The target is a bacterial archease, a member of a protein family that assists the RNA ligase RtcB. The site combines an acidic helix, bearing exposed hydrophobic side chains, with neighboring strands and loops.

Target sequence: MCSSDYYSLFEHTADIGVEVKGKTLEEAIERLLLAFYDLNVSLDNVEERMDRVIKGEGETLQDSLVYLLEEALFLFDTEGFVGKHVDVKVEGNTINATVRGELFNPQKHEPKFEIKAITYHQMVIKETDEGFLIRVVFDV

The starting design, an 81-residue minibinder: SVEERLLATRDERLEIFENYLIDDEEYVIDILKEILKRPFMIMDAVREVFEEHGLTDVSDETVKRVIRLLYVVRREMRRQQ

In silico complex, binder last:
């Protein structure tokens, strides 16, 4: 919200909305997960030294995407894993991602935003003439 | 509200804390509220809140289960708005 002479803003939550596009649903999800990591830590100096496999299994594709991103956030919060390269396979509503990256090192990496949660707020997953578009809002 | 969402997690809380002999629901809710105020839900930050409330030696597994629970709480709060 913006401020003016006749109203004032109040802070309810801090949010960041991300939009990605891909030629396929898998590519769009790959780009979204990579954006999630790049919002947490500048990827410039992140190397591909290890991998992690994460999964989202929900009743809808939107649920599966949220669960996938929550697994990524969980690995970041509990062990500092930062992804640099993402391969996604979608089967039905199940999303599997193999993520290559490394553990956060404050002597090497530059932190950016502090993502606290994945939200359904204004979430979009849709097919377009050019492929797929995804929008997700992160709570920061 | 944060408190309403936390109160709705009773079954999950009872399972997570079953080995810690805690019978004061307000005590657990207060701890979870303090964790939610932190900018990050990383292991050290969560453990610090537990220690501030007198719970030392909380296992990594319990801390991880709390983190997962609170992701759900935050997500569901936003879904209702």
């Amino acid at each position: 919200m913006c401020s003016s002479d006749y109203y004032s803003l109040f802070e309810h939550t801090a949010d960041i909305g991300v939009e990605v596009k891909g030629k396929t649903l898998e590519e769009a999800i790959e780009r979204l997960l990579l954006a999630f990591y790049d919002l947490n830590v500048s990827l410039d100096n992140v190397e591909e030294r290890m991998d992690r496999v994460i999964k989202g299994e929900g009743e809808t594709l939107q649920d599966s995407l949220v669960y996938l991103l929550e697994e990524a956030l969980f690995l970041f919060d509990t062990e500092g894993f930062v992804g640099k390269h993402v391969d996604v396979k979608v089967e039905g509503n199940t999303i599997n991602a193999t993520v290559r990256g490394e553990l956060f090192n404050p002597q090497k990496h530059e932190p950016k935003f502090e993502i606290k949660a994945i939200t359904y707020h204004q979430m979009v997953i849709k097919e377009t003439d050019e492929g797929f578009l995804i929008r997700v809002v992160f709570d920061v | 509200s944060v408190e309403e969402r936390l109160l709705a997690t009773r079954d999950e809380r009872l399972e997570i804390f079953e080995n810690y002999l805690i019978d004061d629901e307000e005590y657990v809710i207060d701890i979870l509220k303090e964790i939610l105020k932190r900018p990050f839900m990383i292991m050290d930050a969560v453990r610090e809140v537990f220690e501030e409330h007198g719970l030392t030696d909380v296992s990594d597994e319990t801390v991880k289960r709390v983190i997962r629970l609170l992701y759900v709480v935050r997500r569901e709060m936003r879904r209702q708005q």

The binder meets the site mainly through its fourth helix, with help from a loop leading into its third. All structures and binding effects here come from computation rather than measurement.

## Round 1

What does P39->R/R74->D do? Binder loop residue P39 grazes target E114 and K116, while R74, on the fourth helix, rests against target A117 and the like-charged K116.

Prediction: The pair is predicted to diminish binding and is dropped. No reliable bound arrangement emerges, so the apparent relief of a charge clash cannot be assessed, nor either substitution blamed alone.

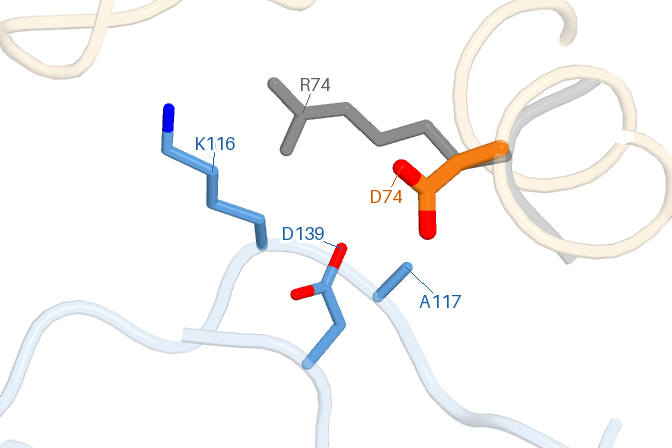
R74->D near target K116, A117 and D139, with the old side chain gray, the new one orange and target residues blue. Only one of the repeated predictions is pictured each time, with dashes for its possible hydrogen bonds; a bond that most other predictions lack is treated as absent in the text.

## Round 2

How does K64->L/R78->Q fare? On the fourth helix, K64 lies against target F74 and T78, and R78 touches target T119 and forms salt bridges with D15 and D139.

Prediction: Modelled binding diminishes, and the starting design stays. The variant's placement is uncertain. Glutamine cannot replace arginine's charge, a plausible cost, though L64 may also contribute.

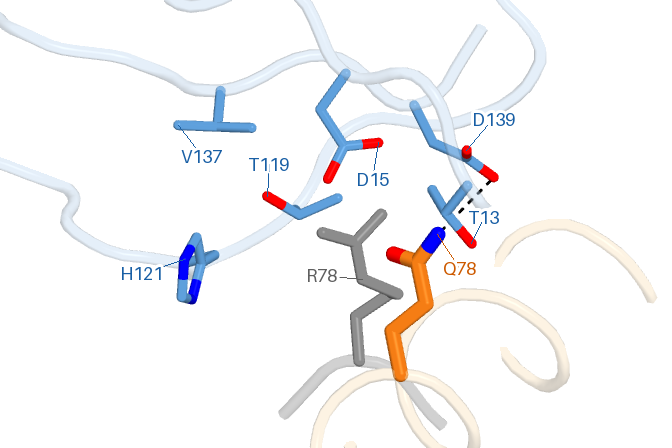
R78->Q beside target D15, T119 and D139.

## Round 3

What follows from R75->S/Q81->W? Binder R75 lies along target V66, E70 and Y120, forming a salt bridge with E70. The terminal Q81 has no lasting target contact.

Prediction: This is predicted to diminish binding and is set aside. The complex is poorly defined. Serine lacks arginine's reach and charge, although the tryptophan's effect cannot be separated out.

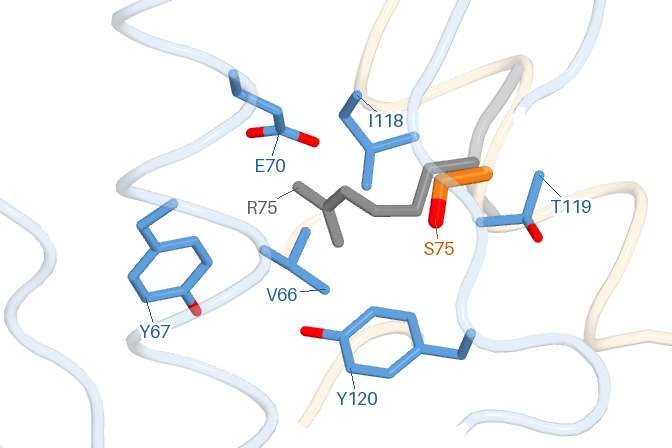
R75->S with target V66, Y67, E70 and Y120.

## Round 4

What happens with R68->E/R75->A? Binder R68 pairs with target E71 and leans on F74, while R75 pairs with target E70.

Prediction: Binding is predicted to diminish sharply, so neither substitution is kept. No dependable docking is found. Both salt-bridge partners are gone and a new acid would face an acidic helix, which probably explains the loss.

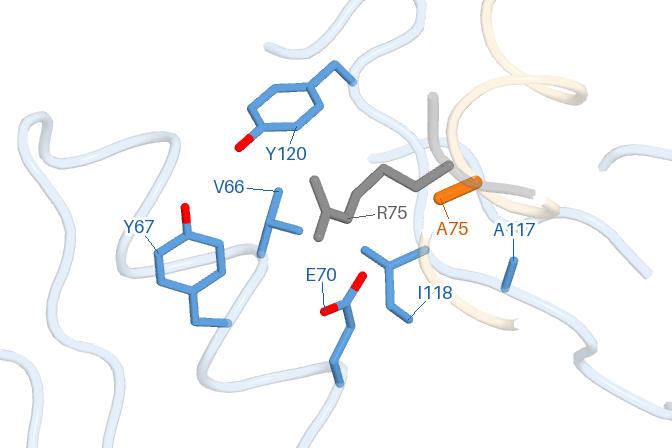
R75->A, overlaid on the earlier design's pose, near target V66, E70 and Y120.

## Round 5

What about F40->K/I42->T in the binder's loop? F40 rests on target E114, and I42 on target D77.

Prediction: Together they are predicted to boost binding, giving the best design so far. K40 forms a salt bridge with target D77, hydrogen-bonds to the I115 backbone and touches K116, while T42 only brushes D77. Polar side chains plausibly suit this charged patch better, though neither is tested alone.

The fourth helix adjusts too. Binder Y71 gains contact with target E70, R74 trades packing against K116 for a hydrogen bond to its backbone, R75 shifts from V66 to Y67, and R78 leaves T119.

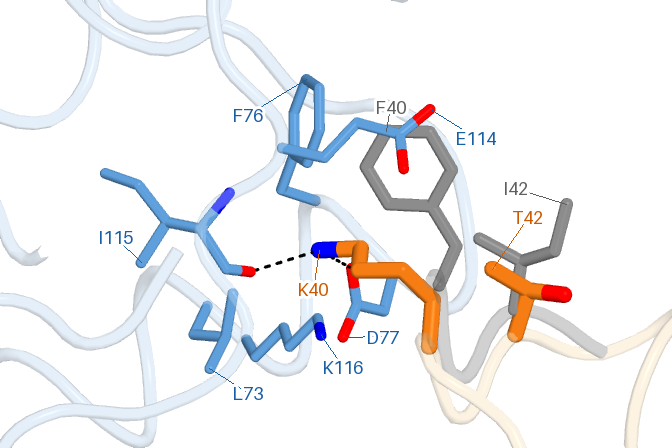
F40->K/I42->T among target D77, E114, I115 and K116.

## Round 6

How does R68->K compare? The binder's arginine bridges to target E71 and lies against F74.

Prediction: Computed binding is essentially unchanged, and R68 stays. Lysine reproduces both interactions, suggesting that either long, positive side chain serves here.

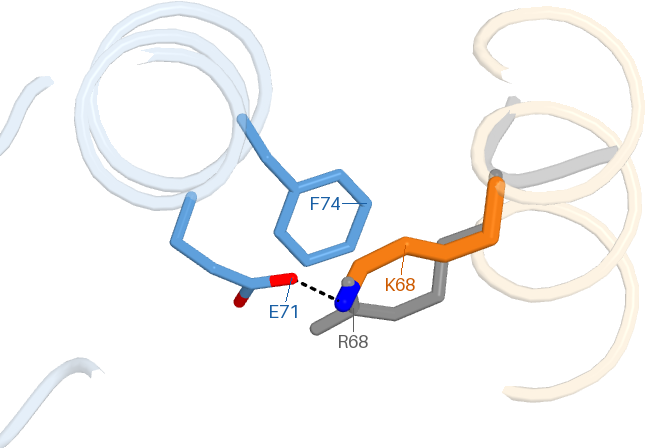
R68->K beside target E71 and F74.

## Round 7

What comes of I67->Q/R75->Y? Binder I67 sits against target F74. R75 now contacts target Y67, E70 and Y120, keeping its salt bridge with E70.

Prediction: The combination is predicted to diminish binding greatly and is discarded. Its position on the target is unresolved. A polar group beside target F74 and the missing charge beside E70 could each be costly.

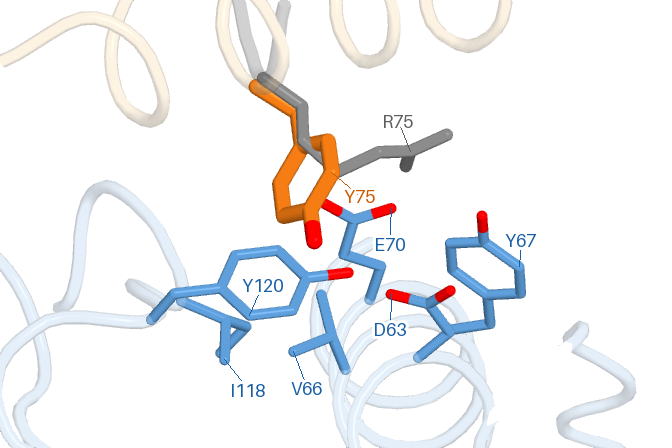
R75->Y, overlaid on the earlier design's pose, near target Y67, E70 and Y120.

## Round 8

What is the effect of K64->S/R68->S? Both binder residues lie against target F74, with K64 also reaching T78 and R68 pairing with E71.

Prediction: Expected binding diminishes steeply, and the round 5 design stands. No trustworthy complex is obtained. Serines are probably too short to cover the target's phenylalanine, and they offer E71 no countercharge.

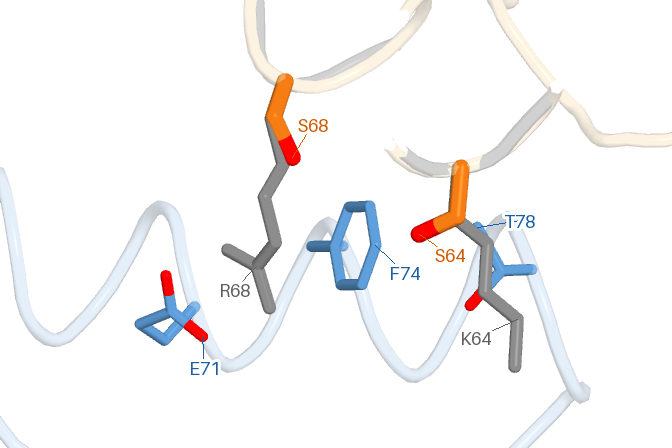
K64->S/R68->S, overlaid on the earlier design's pose, with target E71, F74 and T78.

## Round 9

What does R75->F do alone? The binder's arginine touches target Y67 and Y120 and pairs with E70.

Prediction: This single substitution is predicted to diminish binding severely and is rejected. The binder has no settled placement. Despite the neighboring tyrosines, an aromatic ring apparently cannot replace a long side chain that also balances the charge of target E70.

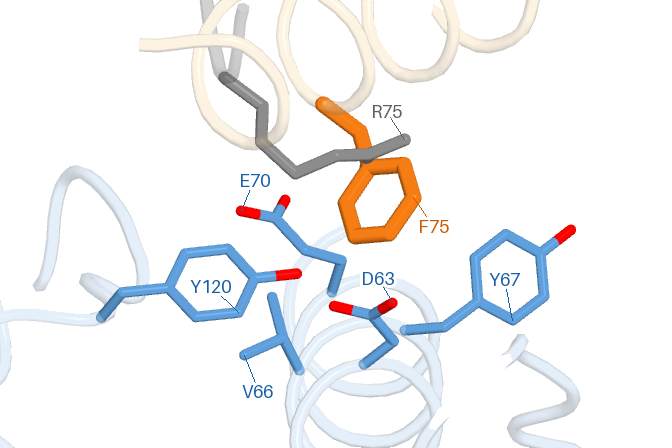
R75->F among target Y67, E70 and Y120.

## Round 10

Where does T42->V/R75->Q lead? Binder T42 just skims target D77, while R75 bridges to target E70 and contacts Y67 and Y120.

Prediction: A large drop in binding is predicted, so both are left behind. V42 settles against target D77, but Q75 only grazes V66, E70 and Y120. The lost salt bridge and looser packing are the likely cause, in keeping with round 9.

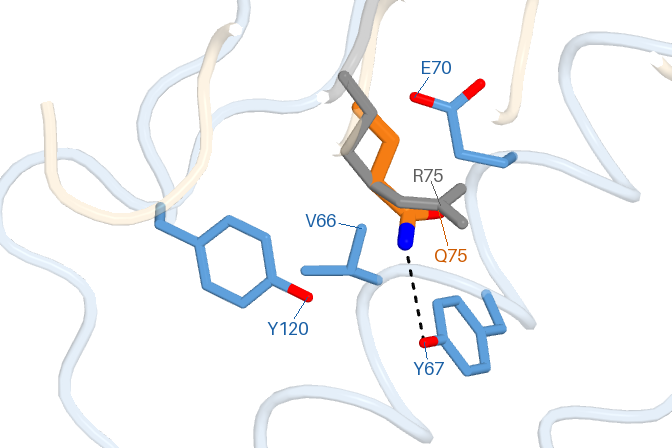
R75->Q near target V66, Y67, E70 and Y120.

## Round 11

What changes with R79->K? Near the end of the fourth helix, R79 rests on target Y120 and, in the best design so far, forms a salt bridge with D63.

Prediction: Binding is predicted to hold about level, and R79 is retained. Lysine keeps the Y120 contact without the salt bridge, so that bridge seems to add little.

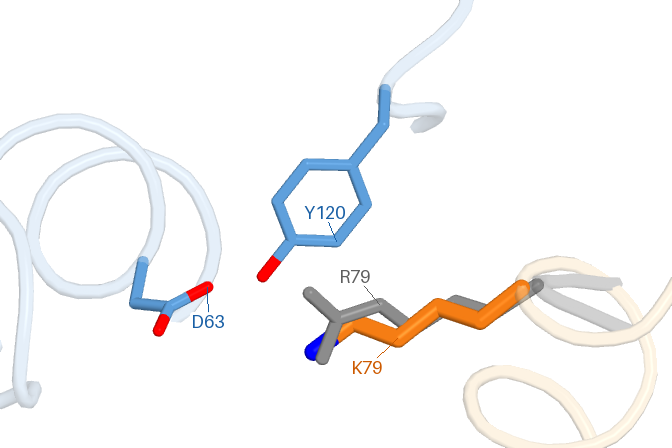
R79->K beside target D63 and Y120.

## Round 12

How does the design respond to M43->R/R75->M? M43, on the binder's third helix, touches target T78. R75 lies against target Y67 and Y120 and pairs with E70.

Prediction: The pair is predicted to diminish binding heavily and is not adopted. The binding geometry remains uncertain. Methionine is long but uncharged, which fits a need for charge at binder position 75, though R43 may share the blame.

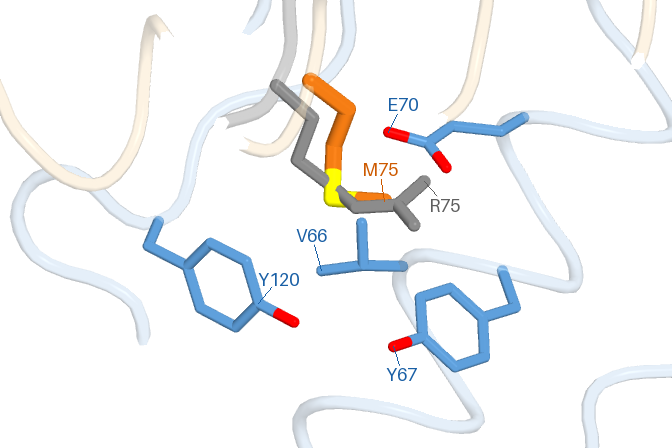
R75->M with target Y67, E70 and Y120.

## Round 13

What results from P39->A? The binder's loop proline makes only glancing contact with target K116.

Prediction: Modelled binding hardly moves, so proline stays. Alanine brushes K116 in the same way, suggesting that the proline ring contributes little.

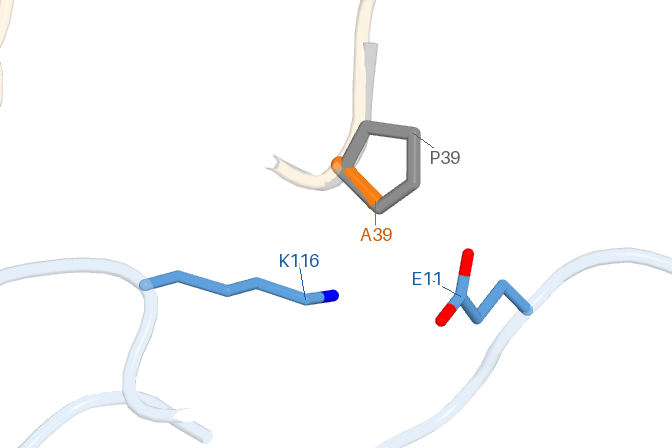
P39->A near target E11 and K116.

## Round 14

What does R74->T bring? Binder R74 hydrogen-bonds to the backbone of target K116 and lies against A117.

Prediction: It is predicted to diminish binding, and arginine is kept. T74 makes no persistent target contact, and binder R75 loses its packing against target E70. Threonine is probably too short to reach the strand, as the aspartate of round 1 may also have been.

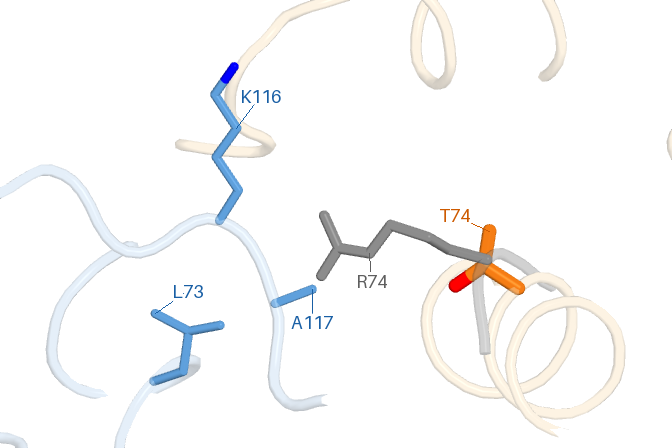
R74->T near target L73, K116 and A117.

## Round 15

How does Y71->M play out? In the middle of the fourth helix, Y71 sits against target E70, L73 and F74 and hydrogen-bonds to D77.

Prediction: Methionine is predicted to boost binding and joins the best design so far. It keeps the packing against all these neighbors but gives up the hydrogen bond to D77. A flexible nonpolar chain may fit this patch better, and target D77 already has a partner in binder K40, but the contacts alone do not explain the gain.

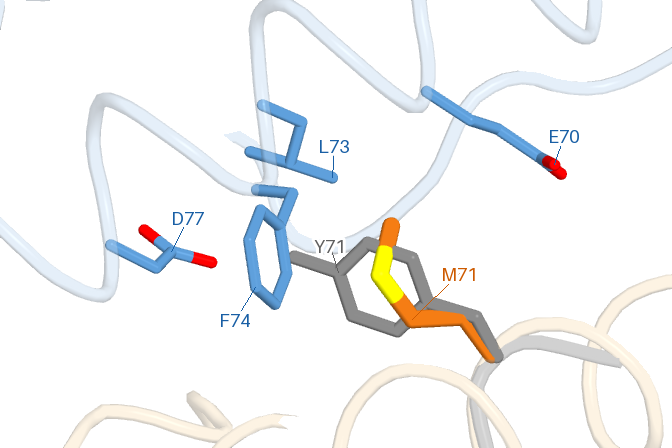
Y71->M among target E70, L73, F74 and D77.

## Round 16

What is the result of L32->M/P39->G? L32, on the binder's second helix, has no regular target contact, and P39 lightly touches target K116.

Prediction: These substitutions are predicted to boost binding, and both carry forward. Their own contacts are unchanged, but binder K40 now also presses against target D77, and the M43 backbone hydrogen-bonds to the D77 backbone. Glycine's flexibility may let the loop settle closer, although M32 could contribute through the binder's fold.

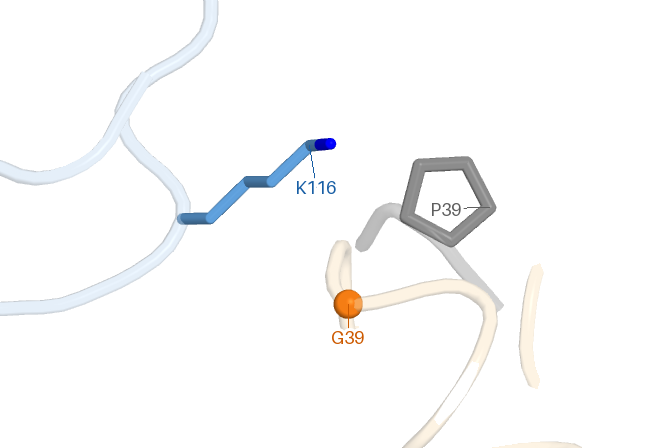
P39->G beside target K116.

## Round 17

What do we get from M41->F/R79->K? Binder loop residue M41 skims target D77, and R79 pairs with target D63 and rests on Y120.

Prediction: Computed binding diminishes, leaving the round 16 design in place. F41 and K79 keep their predecessors' contacts, and binder R78 gains one with target A117. However, K40 loses its packing and salt bridge with target D77 and its hydrogen bond to I115. Since R79->K was neutral in an earlier design, loop disturbance by phenylalanine is the likelier explanation.

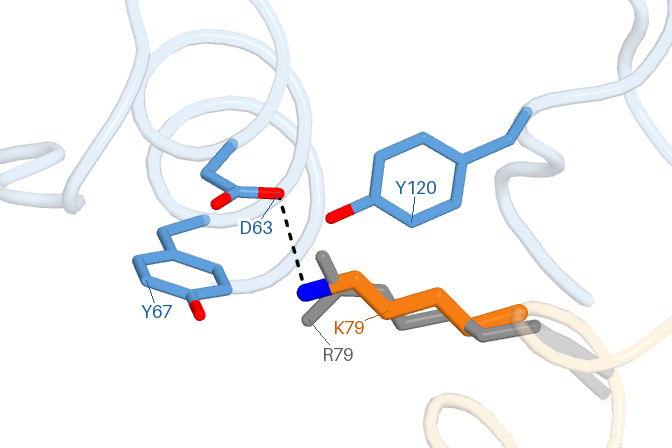
R79->K with target D63, Y67 and Y120.

## Round 18

What happens with G39->A/T42->K? Binder G39 grazes target K116, and T42 now sits against target D77.

Prediction: Binding is predicted to diminish substantially, and neither is kept. A39 and K42 touch the same neighbors, with no salt bridge from the new lysine. Binder K40 loses its packing against target D77, M43 its backbone hydrogen bond, and R74 its contact with target A117. Either substitution could have unsettled the loop.

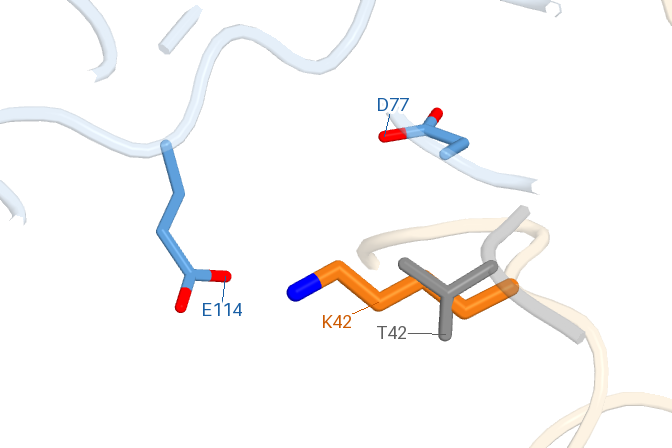
T42->K near target D77 and E114.

## What the target wants

The best design overall comes from round 16 and carries L32->M/P39->G/F40->K/I42->T/Y71->M. It has a confidently modelled interface and is predicted to bind far better than the start.

Final sequence: SVEERLLATRDERLEIFENYLIDDEEYVIDIMKEILKRGKMTMDAVREVFEEHGLTDVSDETVKRVIRLLMVVRREMRRQQ

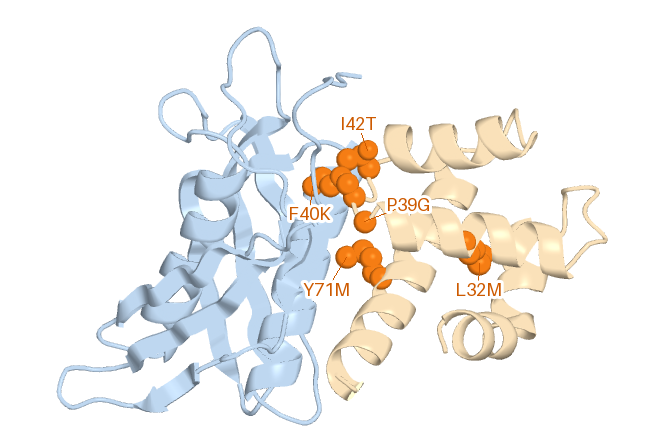
The final complex, with the target pale blue, the binder pale orange and side chains that differ from the start as orange spheres.

The predictions favor long, positive side chains along the binder's fourth helix. The clearest case is R75, which pairs with target E70 and contacts Y67 and Y120; every variant replacing it fares worse. Binder R74 reaches the target's K116 backbone, and R78 pairs with D139. Arginine or lysine serves at binder position 68, facing target E71, and at 79, against target Y120.

Around target L73 and F74, the predictions favor nonpolar packing: methionine over tyrosine at binder position 71, alongside I67 and the long stems of K64 and R68. At target D77, they favor a closely fitted binder loop with G39, K40 and T42, followed by M43 and its backbone hydrogen bond, though these residues' separate contributions are unresolved.

The changes to avoid, by these predictions, are uncharged replacements for binder R75 and short or acidic side chains at the helix's contact positions. Extra bulk in the loop also warrants caution, even when it brings a positive charge toward this acidic site.